# Maturing a Minibinder in Silico Against a DUF3828 Domain Protein

Few features of this target's binding site stand out like its single large tryptophan. It sits in a loop region, close to a stretch rich in proline, and offers a broad, greasy, aromatic surface. The target is a DUF3828 domain-containing protein from Flavobacteriaceae, and the sequence shown may be one domain of it.

Target sequence: MRNTLKIFGLILICFCACKNPKENTDSFTKTKQTETVESKIAILRNTEYNNWLEKNYGFKSWNPTDKDLNLVQEILDKAIDDKEFDFLKKPIKESIESYYRQYVPYVNKNGERLVEINAFCEILENPPSPENGINEWTKMDWHKEYVMVEDGGPCYWRITINIDTMEFKDLMVNGVA

The binder was a minibinder of 63 residues, built largely from β-strands.

Starting binder sequence: MIRIRKINGKMEIRFITSDTTNVYVLDEDGNPLRYVIEYYDDDGNLIRREVYEWRDGKWVRID

Predicted complex (target, then binder):
């Protein structure tokens, strides 16, 4: 039984990030390009999920620098070379960049700095909340809430990056029945 | 945390925090059906539960 994601009032969003060369009639082209790149990564720090990890496992949050994020990318490139992302459409690096990605930095029991990358190809909407007479769907606040979808196939995947050992582990791709 | 799963053709969306759990159920076409919010004390004990149904374009409390 195949279940598509029927909860999207989500418009089919053709997410080829469109950086169009001649659309730069004003400075807004620069803003658009910057927002497109940065709006697809959210670093979850000081969220309820970070607090839960610390309370339940002792996994403290940490603050990646730009250099640390470059190491994350370097390790992702290793995972690509090791064919871990062969489930994605080619070119693989561009496919990864088309996903919304939550980075969850935490320190494990060995004192190693990890980043979990939790990825999804679309931002789902919340149903209307119990507010008087208001019938509005809102995008989930994925900058603050860790989003776990239990199905949905290759739209949902995660991988763990260890920048202290320069290794990756635990690539998981959601199933499709 | 937000957890999303499909059960018997219906979509369940759960918003989980340290002191609340909000659960929405949608039908197979994505229409809202039910909403439940549960409140917990610092020890994790349930202290209040509110149940809503979607009626005429809004949530109506039924408990």
């Amino acid at each position: 039984m195949r279940n598509t994601l029927k909860i999207f009032g989500l418009i089919l969003i053709c997410f080829c990030a469109c950086k169009n060369p001649k659309e730069n009639t004003d400075s807004f082209t620069k803003t658009k390009q910057t927002e497109t790149v940065e709006s697809k990564i959210a670093i979850l720090r000081n969220t309820e999920y970070n607090n839960w990890l610390e309370k339940n496992y002792g996994f403290k949050s940490w603050n990646p620098t730009d250099k640390d994020l470059n190491l994350v990318q370097e390790i992702l490139d290793k995972a690509i070379d090791d064919k871990e992302f062969d489930f994605l459409k080619k070119p693989i690096k561009e496919s990864i960049e088309s996903y919304y990605r939550q980075y969850v930095p935490y320190v494990n029991k060995n004192g190693e700095r990890l980043v979990e990358i939790n990825a999804f190809c679309e931002i789902l909407e919340n149903p209307p909340s119990p507010e008087n007479g208001i019938n509005e769907w809102t995008k989930m606040d994925w900058h603050k809430e860790y989003v776990m979808v239990e199905d949905g196939g290759p739209c949902y995947w995660r991988i763990t990056i260890n920048i202290d050992t320069m290794e990756f582990k635990d690539l998981m791709v959601n199933g499709v029945a | 945390m937000i957890r999303i799963r499909k059960i018997n053709g219906k979509m369940e969306i759960r918003f989980i925090t340290s002191d609340t759990t909000n659960v929405y159920v949608l039908d197979e076409d994505g229409n809202p059906l039910r909403y439940v919010i549960e409140y917990y004390d610092d020890d994790g004990n349930l202290i209040r539960r509110e149940v809503y149904e979607w009626r005429d374009g809004k949530w109506v409390r039924i408990d």

Every structure here is a model, and every verdict on binding comes from calculation, not from the bench.

The tryptophan is W137 of the target. In the starting model, the binder's L26 and P32 rested against it. Nearby, the binder's Y24, Y35, Y52, W54 and W59 covered the target's proline-rich loop, P127 to P130. At the other side of the site, the binder's first strand ran beside the target strand holding V147, M148 and V149, and the two were joined by backbone hydrogen bonds. Acidic target residues, E145, E150 and D151, flanked that strand, while E48 and E131 lay further out. The binder's R3 formed a salt bridge with E150.

In each step below, a candidate carried one or more mutations and was compared with the template, meaning the best design up to that point.

1. The first candidate combined R5K, M11E and L26F. In the template, R5 on strand 1 lay against the target's E150, M11 on strand 2 had no lasting contact, and L26 on strand 3 covered W137. The trio was predicted to be strongly deleterious, so the template stayed unchanged. The model no longer placed the binder reliably, leaving no new contacts to read. Phenylalanine is bulkier than leucine and may have fitted poorly near W137, but the three mutations were not separated.

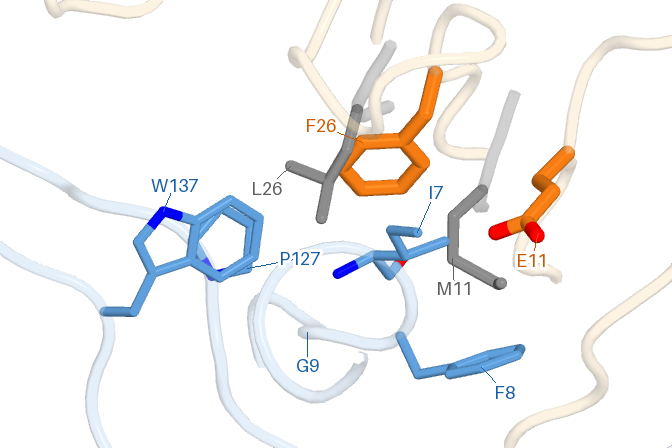
Close-up of L26F and M11E near the target's P127 and W137, with old side chains gray, new ones orange and target residues blue. Here and below, any dashes link polar atoms that lie close in one sampled model; the text counts only contacts that most of the models share.

2. Next came I4V with G44D. I4, in the middle of strand 1, touched the target's M140 and V149, and its backbone was hydrogen-bonded to M148 and E150. G44 sat in a loop away from the target. Predicted affinity rose, and this candidate became the template. V4 kept the backbone bonds and the V149 contact, exchanging M140 for L124, while D44 still touched nothing. The pose shifted, and the backbone of the binder's K6 gained a hydrogen bond to D151. The smaller valine may have let the strand settle better, though the pair was tested only together.

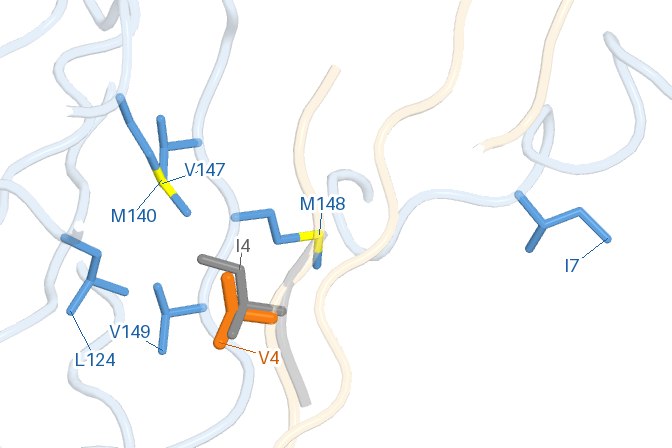
Close-up of I4V beside the target's L124, M140 and V149.

3. This candidate carried I2F, L26F and Y40M. I2 on strand 1 nestled among the target's M140, E145 and V147, with backbone bonds to Y146 and M148. L26 touched P127 and W137, and Y40 on strand 4 had no steady contact. The calculation disfavored the combination heavily, and the template was retained. No dependable pose emerged. Extra aromatic bulk at positions 2 and 26 is a plausible cause, but the trial cannot say which mutation did the harm.

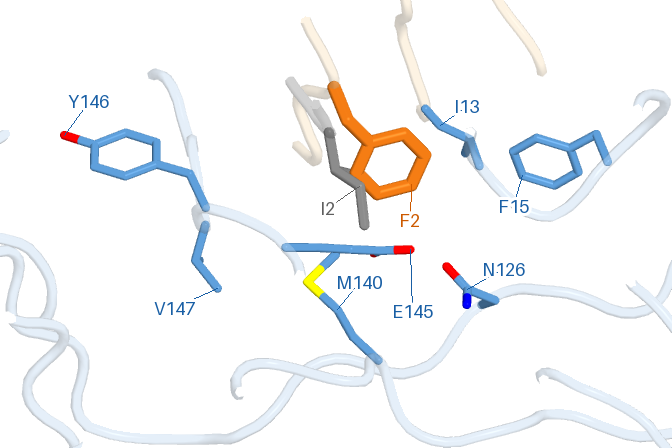
Close-up of I2F near the target's M140, E145, Y146 and V147.

4. Here S18K, Y24I and G30L were introduced together. S18, in a loop, only grazed the target's E48. Y24 on strand 3 lay on P127 and hydrogen-bonded to S129, and G30, in another loop, just reached W137. Computed binding went down sharply, and the template was kept. The binder's placement became uncertain, so there are no contacts to explain the drop, and none of the three can be singled out.

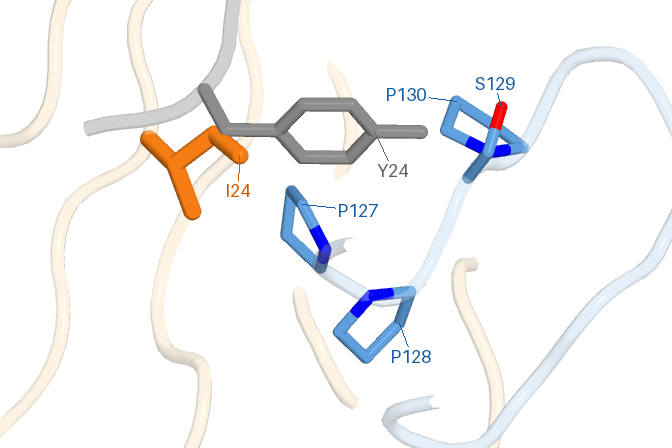
Close-up of Y24I near the target's P127, P128, S129 and P130.

5. The mutations E38I and D42W both fell outside the interface: E38 on strand 4 and D42 in a loop had no steady contact with the target. The pair was predicted to weaken binding, and the template stood. I38 and W42 made no target contacts either, yet the pose moved. I13 lost P127, while Y35 and Y52 both lost P130. Two exposed polar residues had become hydrophobic, which may have disturbed the binder's preferred placement.

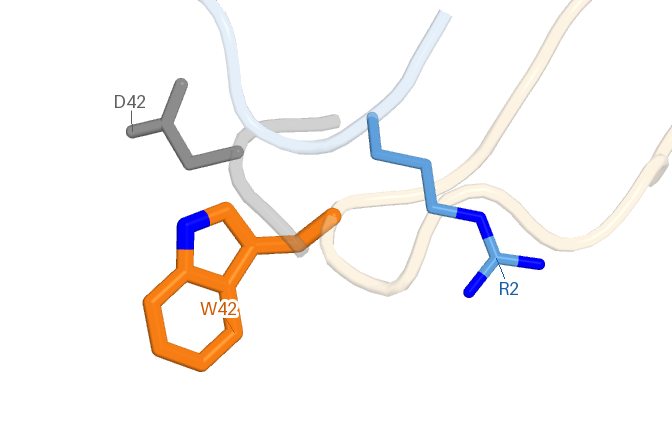
Close-up of D42W, with the target's R2 drawn.

6. A single mutation followed, P32L. P32 sat in a loop and rested against W137. Predicted affinity fell by a large margin, so the proline remained in the template. The model offered no trustworthy pose for L32. Leucine is also hydrophobic and could in principle cover a tryptophan, so side-chain chemistry alone does not account for the result.

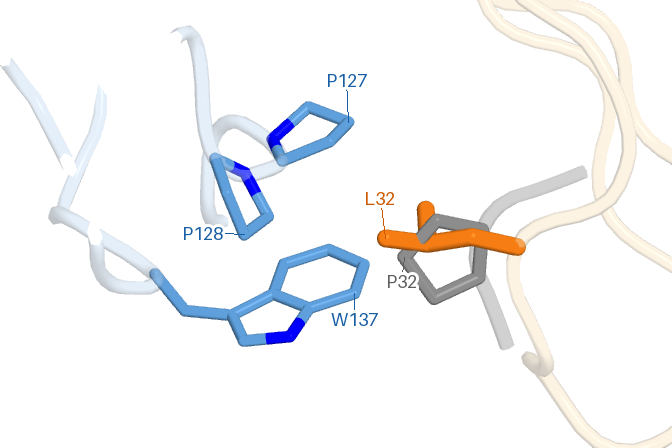
Close-up of P32L near the target's P127, P128 and W137.

7. L26I was paired with D42R. L26 touched P127 and W137, and D42 remained clear of the target. The calculation called the pair neutral, and the template was not replaced. I26 held both of the old contacts, and R42 made none. Isoleucine and leucine are similar in size and greasiness, which probably explains why so little changed.

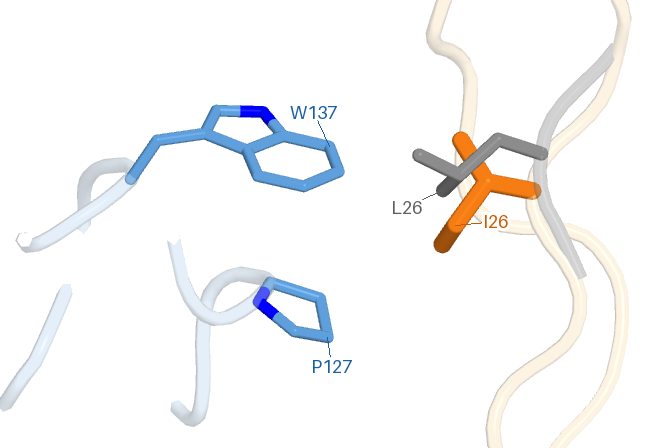
Close-up of L26I against the target's P127 and W137.

8. F15Y was tested alone. F15, on strand 2, lay against the target's N126, a polar residue. The mutation was predicted to be beneficial and entered the template. Y15 still covered N126 and now also hydrogen-bonded to it, although I13 lost its contact with P127. The likely reason is simple: tyrosine keeps the aromatic ring and adds a hydroxyl, which suits a polar neighbor.

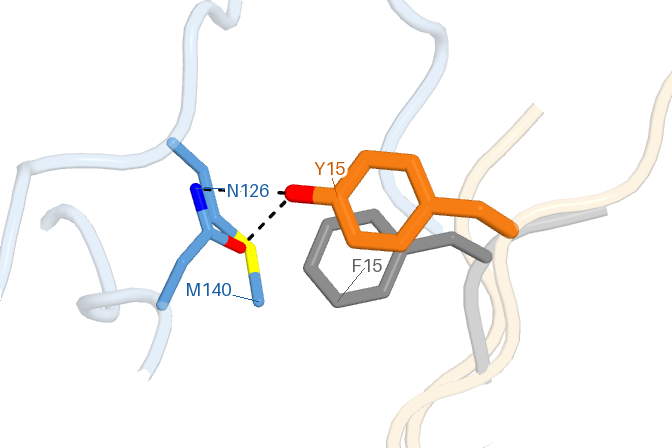
Close-up of F15Y near the target's N126 and M140.

9. The candidate with V4L and R14L changed one buried position and one remote one. V4 touched L124 and V149 and held its backbone bonds to M148 and E150; R14 on strand 2 met nothing on the target. Together they were predicted to be strongly deleterious, and the template was left as it was. L4 kept every old contact and added M140, while P32 gained P127. L26, however, lost W137. That loss may have contributed, but the contacts do not fully explain so large a fall.

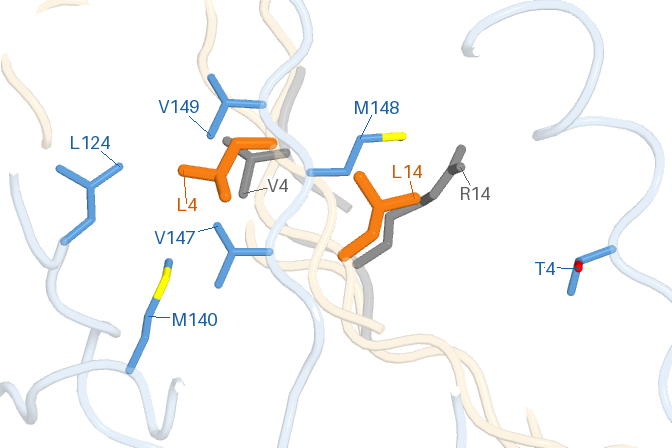
Close-up of V4L and R14L, with the target's L124, M140 and V149 among the residues drawn.

10. Three mutations came together: K6R, P32L and I37K. K6, on strand 1, brushed D151. P32 covered W137, and I37, on strand 4, just reached E131. The calculation favored this trio, which became the template. R6 formed a salt bridge with D151 along with a backbone hydrogen bond, and K37 formed a salt bridge with E131. L32 spread over P127, P128 and W137, Y35 gained a hydrogen bond to E131, and I13 exchanged M140 for P127. L26 kept W137 but lost P127. Pairing positive side chains with acidic target residues is a reasonable explanation, though the credit cannot be divided. P32L, poor by itself earlier, was acceptable in this company.

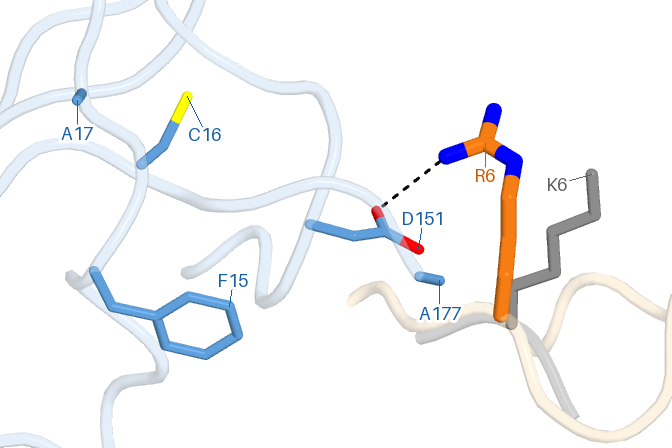
Close-up of K6R near the target's D151 and A177.

11. R3I and V4Y altered neighbors on strand 1. R3 lay on M148 and formed the salt bridge with E150, while V4 touched L124 and V149. Together they were predicted to weaken binding greatly, and the template held. I3 kept M148 but had no salt bridge. Y4 retained its backbone bonds and reached M140 as well. Elsewhere, I2 lost V147, the backbone of R6 lost D151, and Y24 lost S129. Removing a positive charge that faced E150 probably hurt, although V4Y may share the blame.

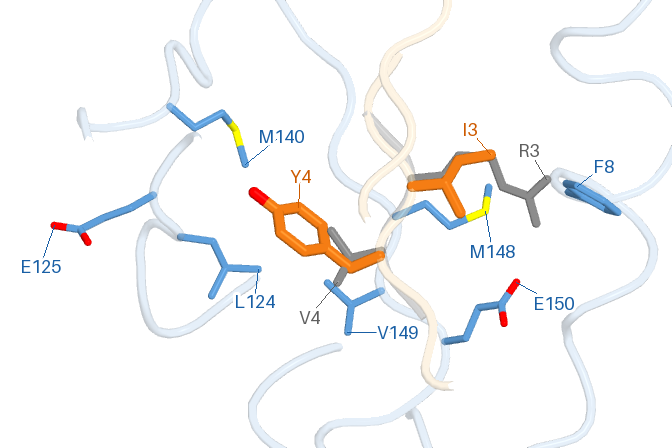
Close-up of V4Y and R3I near the target's L124, M140, M148 and E150.

12. This candidate joined R3P, L26V and Y35R. R3 contacted M148 and E150, L26 covered W137, and Y35, on strand 4, lay on P130 and hydrogen-bonded to E131. Computed binding dropped steeply, leaving the template in place. The model could not settle on a pose. Proline lacks the backbone N–H that β-strands use for pairing, so R3P is a likely contributor, but the other two mutations cannot be cleared.

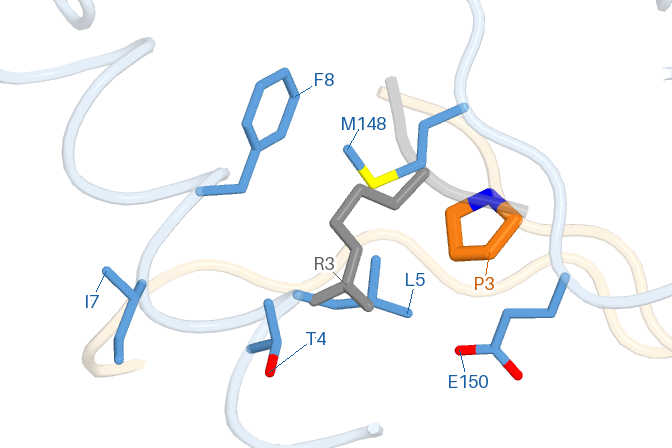
Close-up of R3P near the target's M148 and E150.

13. Y24S replaced a large aromatic with a small polar residue. Y24 lay on P127 and hydrogen-bonded to S129. The result was neutral, so the tyrosine stayed in the template. S24 still touched P127, and Y35 gained contacts with S129 and E131. Against that, L32 lost P127, W54 lost P128, and W59 lost its side-chain hydrogen bond to the backbone of P128. Gains and losses may simply have offset one another.

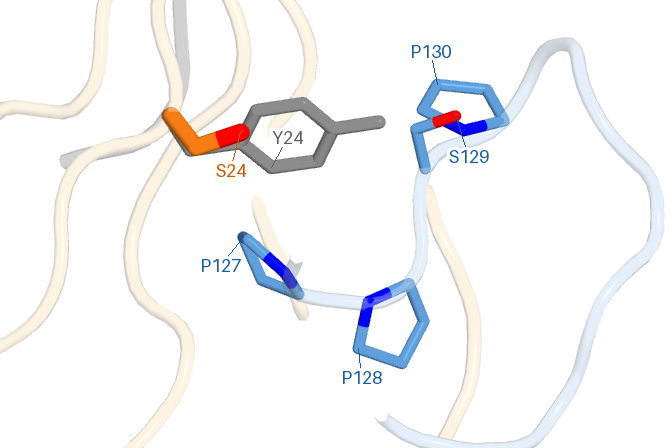
Close-up of Y24S near the target's P127, P128, S129 and P130.

14. R5K and R6S changed two adjacent arginines. R5 rested against E150; R6 paired with D151 through both a salt bridge and its backbone. Predicted affinity was essentially unchanged, and the template was kept. K5 stayed against E150, and S6 kept the backbone hydrogen bond to D151 without the salt bridge, in a somewhat shifted pose. Lysine preserves the positive charge beside E150, which may have helped the pair break even.

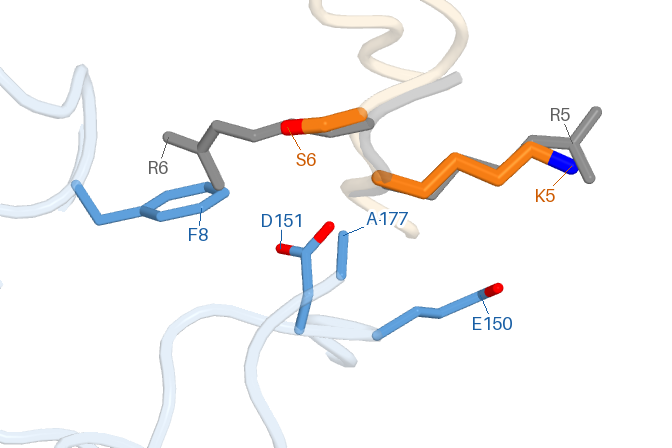
Close-up of R6S and R5K near the target's E150, D151 and A177.

15. R3Y was combined with Y52E. R3 lay on M148 and bridged to E150, while Y52, on strand 5, covered P130. The pair was predicted to be deleterious, and the template did not change. Y3 reached the target's F8, M148 and E150, with a hydrogen bond to E150, but E52 hardly met P130. I13 regained M140, and D44 contacted the target's M1. The backbone of R6 lost D151, K37 lost its packing on E131, and W59 lost S129. A charged glutamate is a poor match for a greasy proline, which may explain part of the decline.

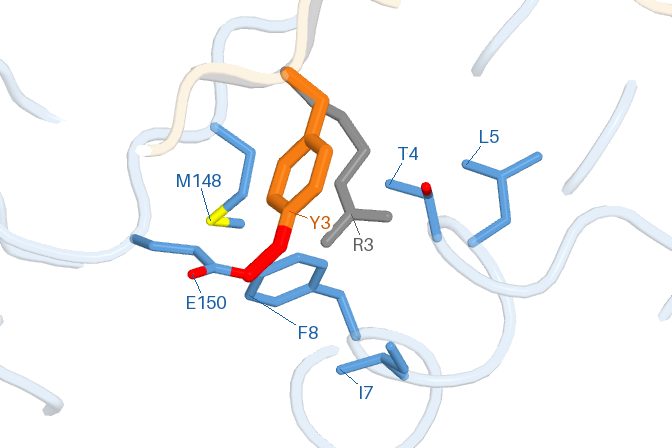
Close-up of R3Y near the target's F8, M148 and E150.

16. R5E reversed a charge, and S18M accompanied it. R5 lay against E150, and S18 grazed E48. The calculation disfavored the pair strongly, and the template remained. E5 now sat close to E150, two negative charges side by side. M18 touched K55 and gained a backbone hydrogen bond to E48, and W54 reached P130. Meanwhile I2 lost V147, the backbone of R6 lost D151, and Y24 lost S129. Repulsion between the like charges is the most natural reading, with some doubt left by S18M.

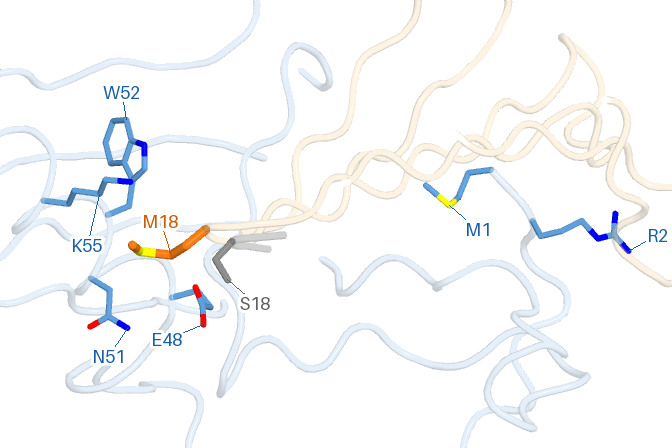
Close-up of S18M near the target's E48 and K55.

17. N22R and G30K each added a positive charge. N22, on strand 3, skimmed E131, and G30 only just met W137. The pair was predicted to strengthen binding and was carried into the template. K30 now lay against W137, while R22 made only light contact with S129 and E131. The backbone of S18 gained a hydrogen bond to E48, and Y24 lost the one to S129. Lysine's long chain can cover an aromatic surface that glycine cannot, a likely but unisolated benefit.

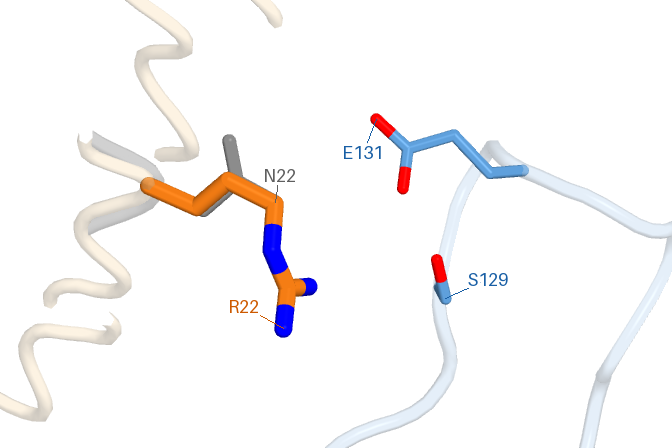
Close-up of N22R near the target's S129 and E131.

18. Y52M was tried alone. Y52 covered P130. The mutation was predicted to be neutral, so Y52 was retained. M52 still lay on P130, and Y24 gained contact there too, while S18 lost its backbone bond to E48 and W59 lost S129. Methionine is also large and hydrophobic, which probably let it stand in for tyrosine.

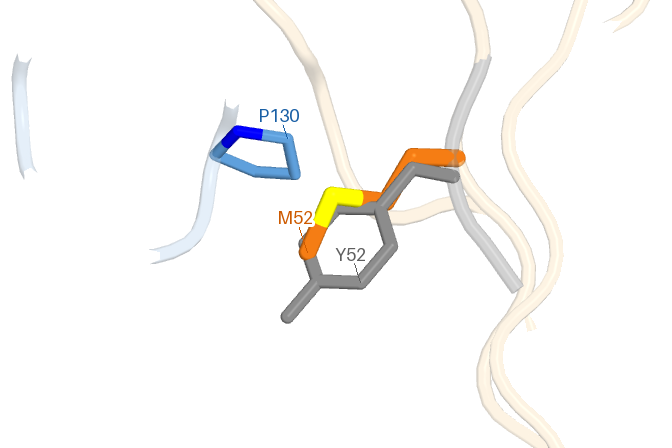
Close-up of Y52M against the target's P130.

The overall best design was therefore the candidate with N22R and G30K. It also carried I4V, K6R, F15Y, P32L, I37K and G44D, and its predicted affinity was far above that of the starting binder.

Final binder sequence: MIRVRRINGKMEIRYITSDTTRVYVLDEDKNLLRYVKEYYDDDDNLIRREVYEWRDGKWVRID

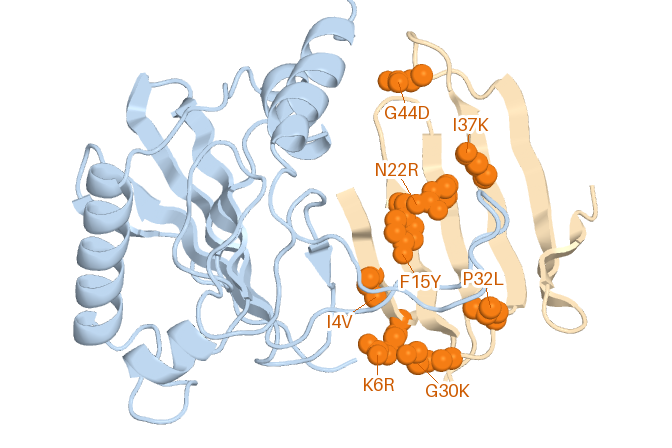
The whole final complex, with the target pale blue, the binder pale orange and the side chains that differ from the start shown as orange spheres.

What does this target want from a binder? The predictions favor a first strand that pairs with the target's V147 to V149 strand. Within it, position 4 looks best with a compact valine: leucine and tyrosine both appeared in strongly disfavored pairs. Isoleucine at position 2 is worth keeping, since phenylalanine was tried only in a failing trio.

Positive charge suits the acidic edge. Arginine at position 3 faces E150, and isoleucine, proline and tyrosine there all came in losing combinations. Position 5 should avoid a negative charge; lysine was tolerated in one pair, though it also appeared in a failing trio. Arginine at position 6 can bridge to D151, but serine was tolerated, so that bridge seems helpful at most. Lysine at position 37 can meet E131.

Around W137 and the prolines, the calculations favor hydrophobic cover. Leucine or isoleucine fits position 26, while phenylalanine and valine came only in failing groups. Position 30 accepted lysine in a favored pair, and position 32 depends on context. Position 52 took tyrosine or methionine, whereas glutamate came in a losing pair. Position 24 tolerated serine, so its tyrosine appears replaceable. The clearest single lesson is tyrosine at position 15, whose hydroxyl suits N126.

Finally, the predictions advise caution with new hydrophobic residues outside the interface, and with assuming that a mutation will behave the same way in every background.